# Reading a nanobody interface on a class I-like domain from Neognathae

The target is an MHC class I-like antigen recognition-like domain-containing protein from Neognathae, possibly one domain of it. The binder is a nanobody, numbered sequentially along the chain shown.

Target: MHHPLFLLLVLLLPGTWADPEGSPIGSFTVRLLQISTFQNTSSVDTEGLGLLEDIELGALDKRTWNIHFYQPWVRPALPRSDWDTIENMIKIYLQKFSHLINDGASERDVPYPFVVQCVAGCELYPNRTSRAFAYVGYNGQDFLSYDVDLGKWILYEDTDLARYVQATLQNYTAFSELVQVLFNDTCVDDMELLLQYGKAALARREPPVATVFARAPGPAQLLLVCRVTGFYPRPISALPSSPFIPKPR

Starting nanobody: QVQLQESGGGLVQAGGSLRLSCAASGNSISNDRVGWYRQAPGKERELVAGISPSGRPRYADSVKGRFTISRDNAKNTVYLQMNSLKPEDTAVYYCAVVDLRNAKDLDDLFYWGQGTQVTVSS

Backbone model:
Amino acid sequence: MHHPLFLLLVLLLPGTWADPEGSPIGSFTVRLLQISTFQNTSSVDTEGLGLLEDIELGALDKRTWNIHFYQPWVRPALPRSDWDTIENMIKIYLQKFSHLINDGASERDVPYPFVVQCVAGCELYPNRTSRAFAYVGYNGQDFLSYDVDLGKWILYEDTDLARYVQATLQNYTAFSELVQVLFNDTCVDDMELLLQYGKAALARREPPVATVFARAPGPAQLLLVCRVTGFYPRPISALPSSPFIPKPR
Amino acid sequence: QVQLQESGGGLVQAGGSLRLSCAASGNSISNDRVGWYRQAPGKERELVAGISPSGRPRYADSVKGRFTISRDNAKNTVYLQMNSLKPEDTAVYYCAVVDLRNAKDLDDLFYWGQGTQVTVSS
């Protein structure tokens, strides 16, 4: 019995399927996951995925940065104008993101290649309050987060690079305001519509999974990818709140 | 380009009411998020209220229950109804449009009006 099967057996135990210490009961979370691989200053490969709970909503087309939808109910859930807005903001964000990272790497002599991971989204509670979040990883390690309430970028590690990036992001007011608009306003509005259209799919959902970018069979391989890349936020990880890894398909 | 004209500011007694208007010209703002911001002397600018294209409002905690944001897309105008005004509401109030649909650079996302002074005397 290998470690992957042991993790599966732990998750299949009675009572582990719906850990009450996780997200508040009746809350829902949208996550936007990004992996950007910087081979050199002119070669950046970005993968993007959107999740509502454990449901894969869509992925970013690598060539066009348009959204490829995975669920038939997702596209009709929002007006066409909202999808156009989301796609435009993704393109503006990714262009500026690449320039900011390359400029920072040049300034701090960061060796290529490297990987930047981002997880951002919002959580909607039953009382109609919400919380936004944004986390940044660097080469599989937690690097920064954005405290939406304080409007501040917070260090996970205290290195010269992390302090430089923190100061750069904190001084870029337009970027921080975009994060506020997207995740305090747009994400919450869009989630309410997604919840209406996805009602049936959500009733049949499995616990949240960290398989989103790996698409590999086997739960242990998925856990390794999340730990290396930093894609799975600690509060939402399978270990403390919902230790489930999806059952084998 | 969208151009924004704020109006409705002025001097008012504490407990009074004012209605601010943000009239847009040059482009429709019906599909844009619009926010009211304020900046008091010696303080940083803060969001007061915002309204989505679908009409969903969001308020700063300091104004919830007293201020109401609304939009009239036929008039290309956004309003801020301010009731139960307090001296701490004294500030320059700015309207801003977030052009999520048409901006081509991050630094071109926000269009600001010139501001209108609101003064609340005790």

Everything here is in silico: structures and outcomes alike come from a model's judgement of the interface, not from measurement.

The site spans two target helices and a little of the neighbouring strands. One helix offers Met89, Ile92, Tyr93 and Lys96. The other offers Phe175, Leu178 and Val181, then turns acidic through Asp185, Asp189 and Glu192. In the starting model, the nanobody's CDR3 covers the greasy part, while arginines from CDR1 and CDR2 face the acidic stretch.

## The CDR3 tip

Problem: Asp105 sits in CDR3, beside Leu106. What happens in D105G, which removes its side chain?

Solution: The mutant comes out behind in the prediction, so the parent sequence stays as it is. Asp105 makes only slight contact with the target's Ile92, and with Gly105 the model finds no reliable placement for the residue. So small a contact doesn't explain the result; glycine's extra flexibility may contribute.

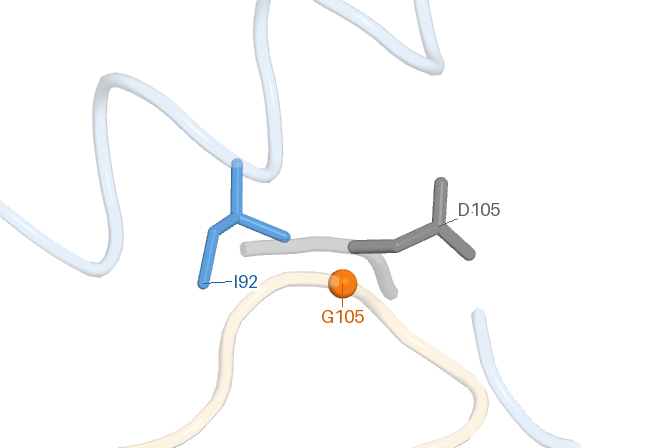
Close-up of D105G with the target's Ile92; the old side chain is gray, the new one orange and the target blue. Dashes in these pictures mark polar contacts in a single prediction; the discussion ignores those that don't recur across predictions.

Problem: Next door is Leu106. Can a polar side chain of similar length serve here, as in L106Q?

Solution: Predicted binding is sharply reduced, and Leu106 is kept. The leucine nestles among the target's Ile92, Lys96, Tyr172, Ala174, Phe175 and Leu178. Gln106 has no dependable modelled position. The likely reason is polarity: an amide is a poor match for a mostly greasy pocket.

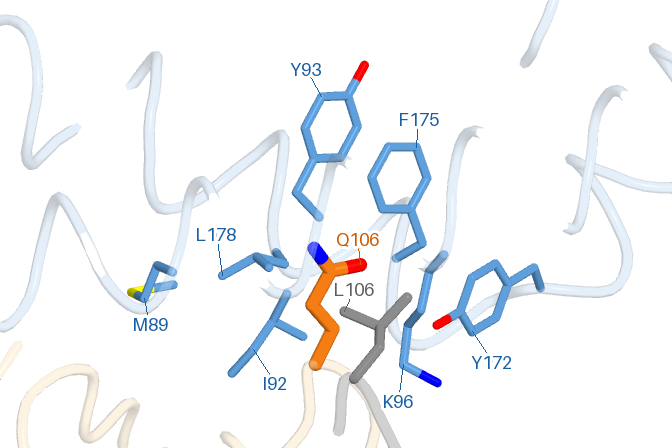
Close-up of L106Q with target residues including Ile92, Phe175 and Leu178.

## CDR1 and CDR2 along the acidic helix

Problem: Ser52 of CDR2 faces an acidic stretch of the target. Does a long, positive side chain do more there, as in S52R?

Solution: Predicted binding is about unchanged, and the replacement is not carried forward. Ser52 hydrogen-bonds to the target's Asp189. Arg52 forms salt bridges with Asp185 and Asp189 and bonds to the backbone of Asn184 and Asp185. Elsewhere, the binder's Leu109 loses its contact with Met89, which may offset part of that gain.

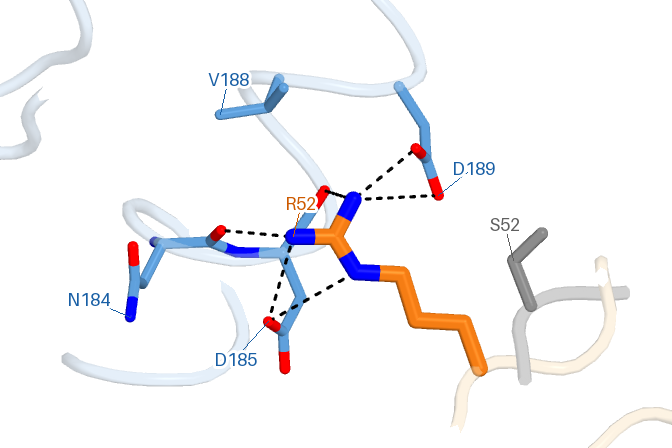
Close-up of S52R with the target's Asn184, Asp185, Val188 and Asp189.

Problem: Arg33 is the CDR1 residue at this edge. Is lysine, with the same charge, an equal substitute in R33K?

Solution: Roughly equal: predicted affinity neither rises nor falls appreciably, and Arg33 remains. The arginine rests against the target's Val181 and Asp185; Lys33 keeps to Asp185 and adds a salt bridge. The modelled pose shifts, however, and Leu109 again loses Met89. Retained positive charge plausibly explains the tolerance.

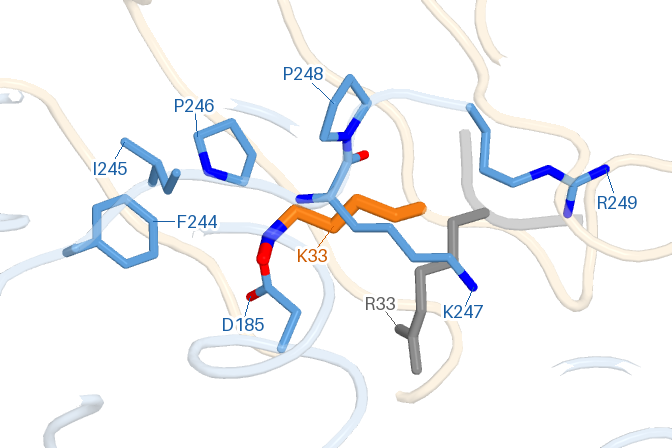
Close-up of R33K with target residues including Asp185 and Phe244 to Arg249.

Problem: Arg58 lies at the far end of CDR2. What if its charge goes but its polarity stays, as in R58Q?

Solution: Again there is little to separate mutant from parent in the prediction, and the arginine is retained. Arg58 hydrogen-bonds to the target's Ser130 and to the backbone of Asn184. Gln58 gives those up for a hydrogen bond to Gln180. One polar partnership replaces another, which may be why the loss is not felt.

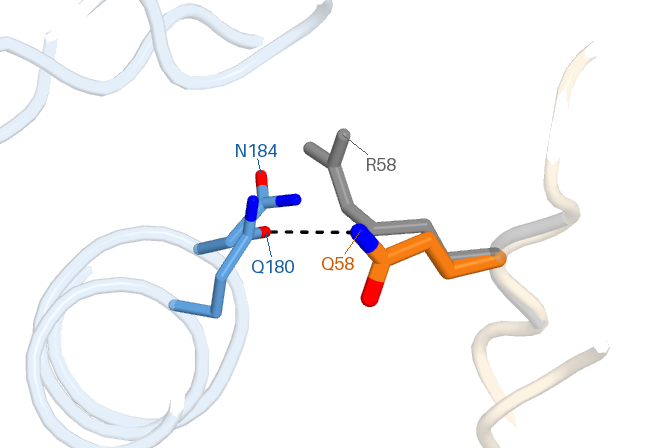
Close-up of R58Q with the target's Gln180 and Asn184, the old binder laid onto the new pose.

## CDR3 and its charged neighbours

Problem: Ala103 begins the stretch of CDR3 leading to Leu106. What does the rigid ring of proline do there, in A103P?

Solution: The mutant comes out ahead in the prediction and becomes the parent sequence. Ala103 offers a backbone hydrogen bond to the target's Asn88. Pro103 loses it but lies against Met89 and Ile92, a greasy ring on a greasy surface, which probably helps. The model also gains salt bridges from the binder's Glu44 to Lys152 and Arg45 to Glu177, plus contact between Phe110 and Leu178.

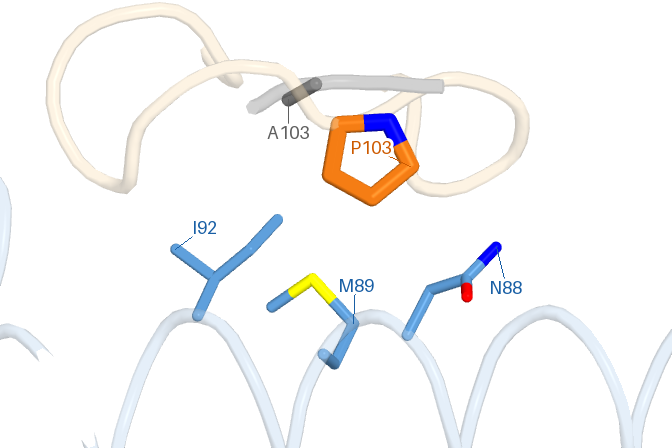
Close-up of A103P with the target's Asn88, Met89 and Ile92.

Problem: Arg56, in CDR2, has acidic residues on one side and the target's Arg128 on the other. Would a neutral, greasy leucine be more comfortable, as in R56L?

Solution: No: predicted affinity falls, and Arg56 stays. The arginine forms salt bridges with Asp189 and Glu192 and lies along Val188. Leu56 makes only faint contact with Val188 and Asp189. Losing charge pairing with the acids appears to cost more than relief from Arg128 returns.

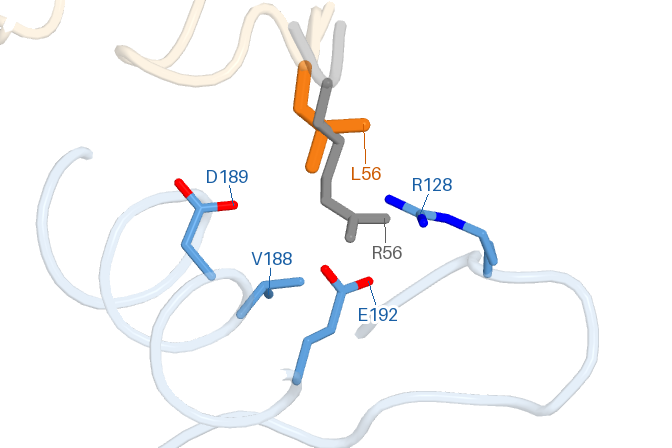
Close-up of R56L with the target's Arg128, Val188, Asp189 and Glu192.

Problem: Now two arginines change together, one in CDR1 and one in CDR2: R33D + R58T. Can the edge manage without both?

Solution: Predicted binding is reduced by a wide margin, and neither replacement is kept. Arg33 touches Val181, Asp185 and Thr186, with a hydrogen bond to Thr186; Arg58 bonds to Ser130 and rests on Asn184. Neither new residue is placed with confidence. An aspartate facing the target's Asp185 should be repelled, but the pair was not separated, so the blame can't be assigned.

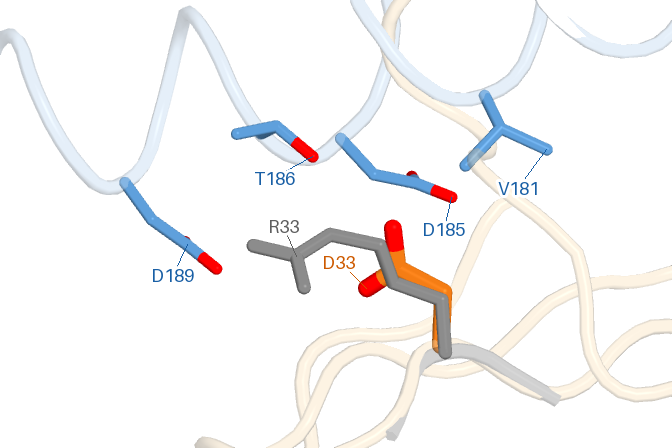
Close-up of R33D with the target's Val181, Asp185, Thr186 and Asp189, the variant laid onto the earlier design's pose.

## The pocket and the two loops around it

Problem: Return to Leu106 in its pocket. Is there room for an aromatic ring, as in L106F?

Solution: There is, and predicted binding is improved; Phe106 joins the parent sequence. Leucine already meets the target's Ile92, Tyr93, Lys96, Phe175 and Leu178. Phenylalanine keeps all five and adds Met89 and Tyr172. The larger greasy surface is the likely benefit. Nearby, Asp105 takes up a hydrogen bond to Tyr172 as Asp107 gives one up.

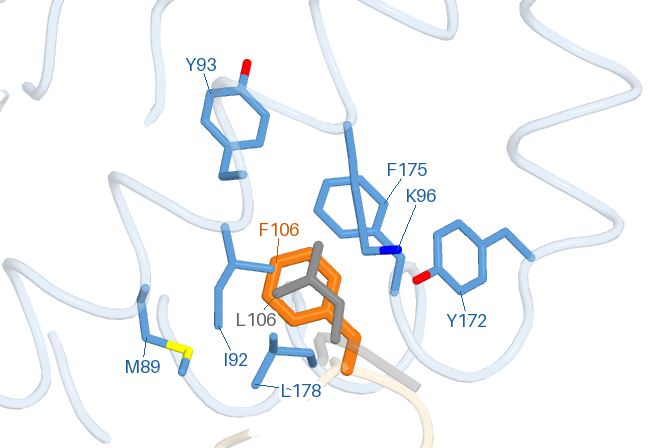
Close-up of L106F with target residues including Met89, Ile92, Tyr172 and Phe175.

Problem: Pro53 of CDR2 has no steady contact with the target. Can P53G, which makes this spot more flexible, matter at all?

Solution: It can: the mutant comes out ahead in the prediction, and Gly53 is carried forward. Gly53 itself only grazes the target's Asp189. The change shows next door, where Ser54 gains hydrogen bonds to Asp189 from both its backbone and its side chain. A freer loop may let Ser54 settle there.

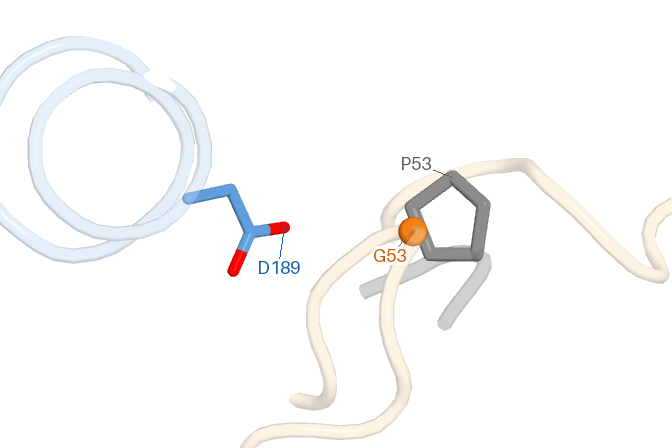
Close-up of P53G with the target's Asp189.

Problem: Two positions change at once, in separate loops: S54R in CDR2 and F110W in CDR3. What does S54R + F110W do?

Solution: Predicted affinity rises, and both replacements enter the parent sequence. Arg54 keeps the backbone hydrogen bond to the target's Asp189 and lies against Asp189 and Leu193, though the serine's side-chain bond is gone. Trp110 keeps Phe110's contacts with Glu177, Leu178 and Val181, and adds Ala174, including a hydrogen bond to its backbone. Tryptophan's larger, partly polar ring suits that combination, but this trial cannot divide the credit.

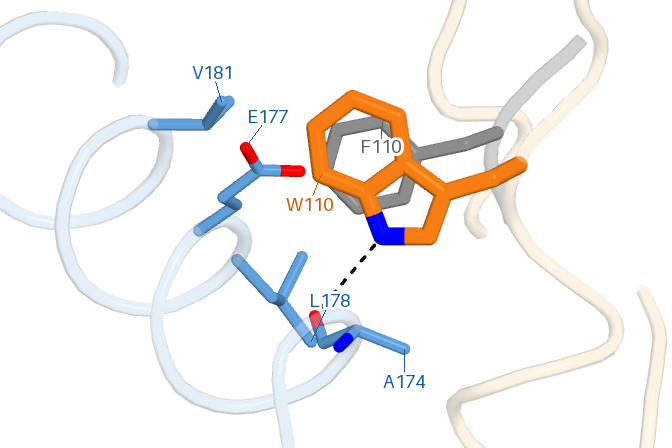
Close-up of F110W with the target's Ala174, Glu177, Leu178 and Val181.

## CDR2 against the acids

Problem: Ser52 is up again. Asparagine is also polar and uncharged, so is S52N a safe exchange?

Solution: Far from it: the mutant falls well behind in the prediction, and Ser52 stays. On its own contacts Asn52 looks good, hydrogen-bonding to both Asp185 and Asp189 of the target. But Gly53 and Arg54 lose their backbone hydrogen bonds to Asp189, and Arg54 no longer rests on it. That disturbance may contribute, though the contacts don't fully account for so large a drop.

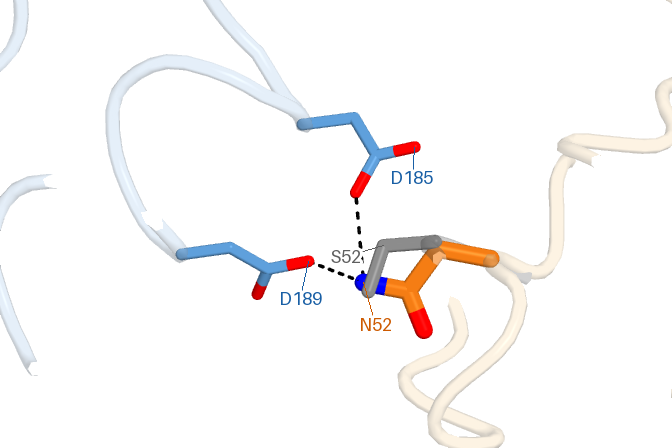
Close-up of S52N with the target's Asp185 and Asp189.

Problem: Arg58 now forms a salt bridge with the target's Asp185 as well as its bonds to Ser130 and the backbone of Asn184. What if its charge is reversed, in R58E?

Solution: Predicted binding is greatly reduced, and Arg58 is retained. Glu58 puts a negative charge close to Asp185, and the arginine's partnerships vanish. Repulsion between like charges is the natural reading. Arg56 also loses its salt bridge with Glu192.

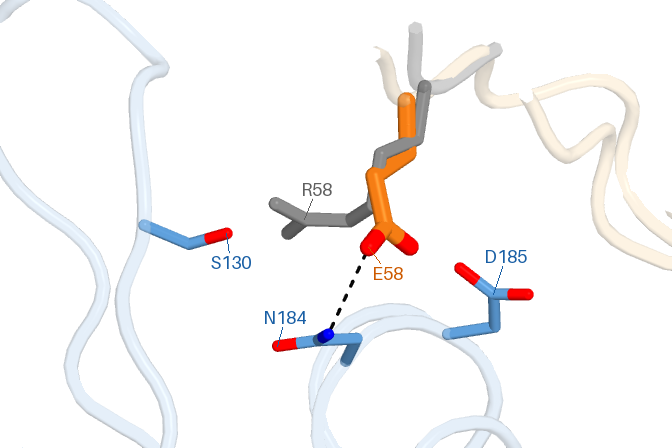
Close-up of R58E with the target's Ser130, Asn184 and Asp185.

Problem: Does Arg54 need to be an arginine, or will histidine do, as in R54H?

Solution: Histidine does about as well: predicted binding is essentially unchanged, and Arg54 remains. Both residues make the same backbone hydrogen bond to the target's Asp189 and touch Asp189 and Leu193. With the contacts preserved, a level result is unsurprising.

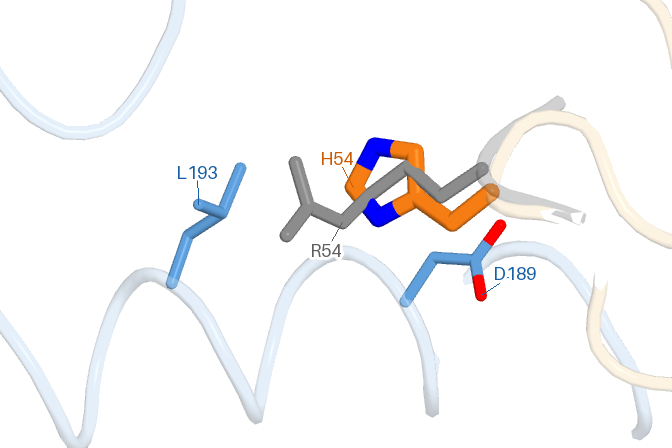
Close-up of R54H with the target's Asp189 and Leu193.

## The whole interface

The best design combines A103P, L106F, P53G, S54R and F110W, and its predicted binding is far better than the starting nanobody's.

Final nanobody: QVQLQESGGGLVQAGGSLRLSCAASGNSISNDRVGWYRQAPGKERELVAGISGRGRPRYADSVKGRFTISRDNAKNTVYLQMNSLKPEDTAVYYCAVVDLRNPKDFDDLWYWGQGTQVTVSS

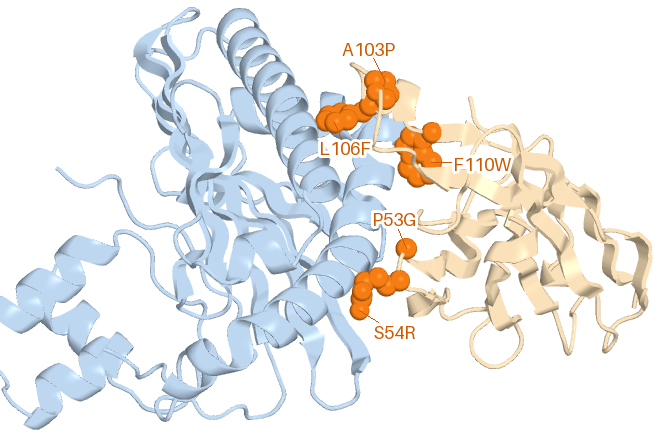
The whole final complex, target pale blue and binder pale orange, with the side chains that differ from the start as orange spheres.

What does this target want from a binder? The predictions favor a greasy CDR3 set between the two helices. Position 106 carries much of it: a large aromatic side chain is preferred to leucine, and polar glutamine is to be avoided. Proline at 103 adds to that surface, and Asp105 is better kept than cut to glycine. Tryptophan at 110 looks promising, but it arrived together with S54R.

Along the acidic helix, the predictions favor positive or neutral polar side chains. Position 56 wants its arginine rather than leucine. Position 33 accepts arginine or lysine. Position 58 tolerates glutamine but not glutamate, so a negative charge facing Asp185 is the thing to avoid. At 54, arginine and histidine are predicted to serve equally.

Position 52 asks for caution: serine and arginine come out level while asparagine fails badly, so a new hydrogen bond there is no guarantee. Glycine at 53 shows that a residue with little contact of its own can still matter through its neighbours.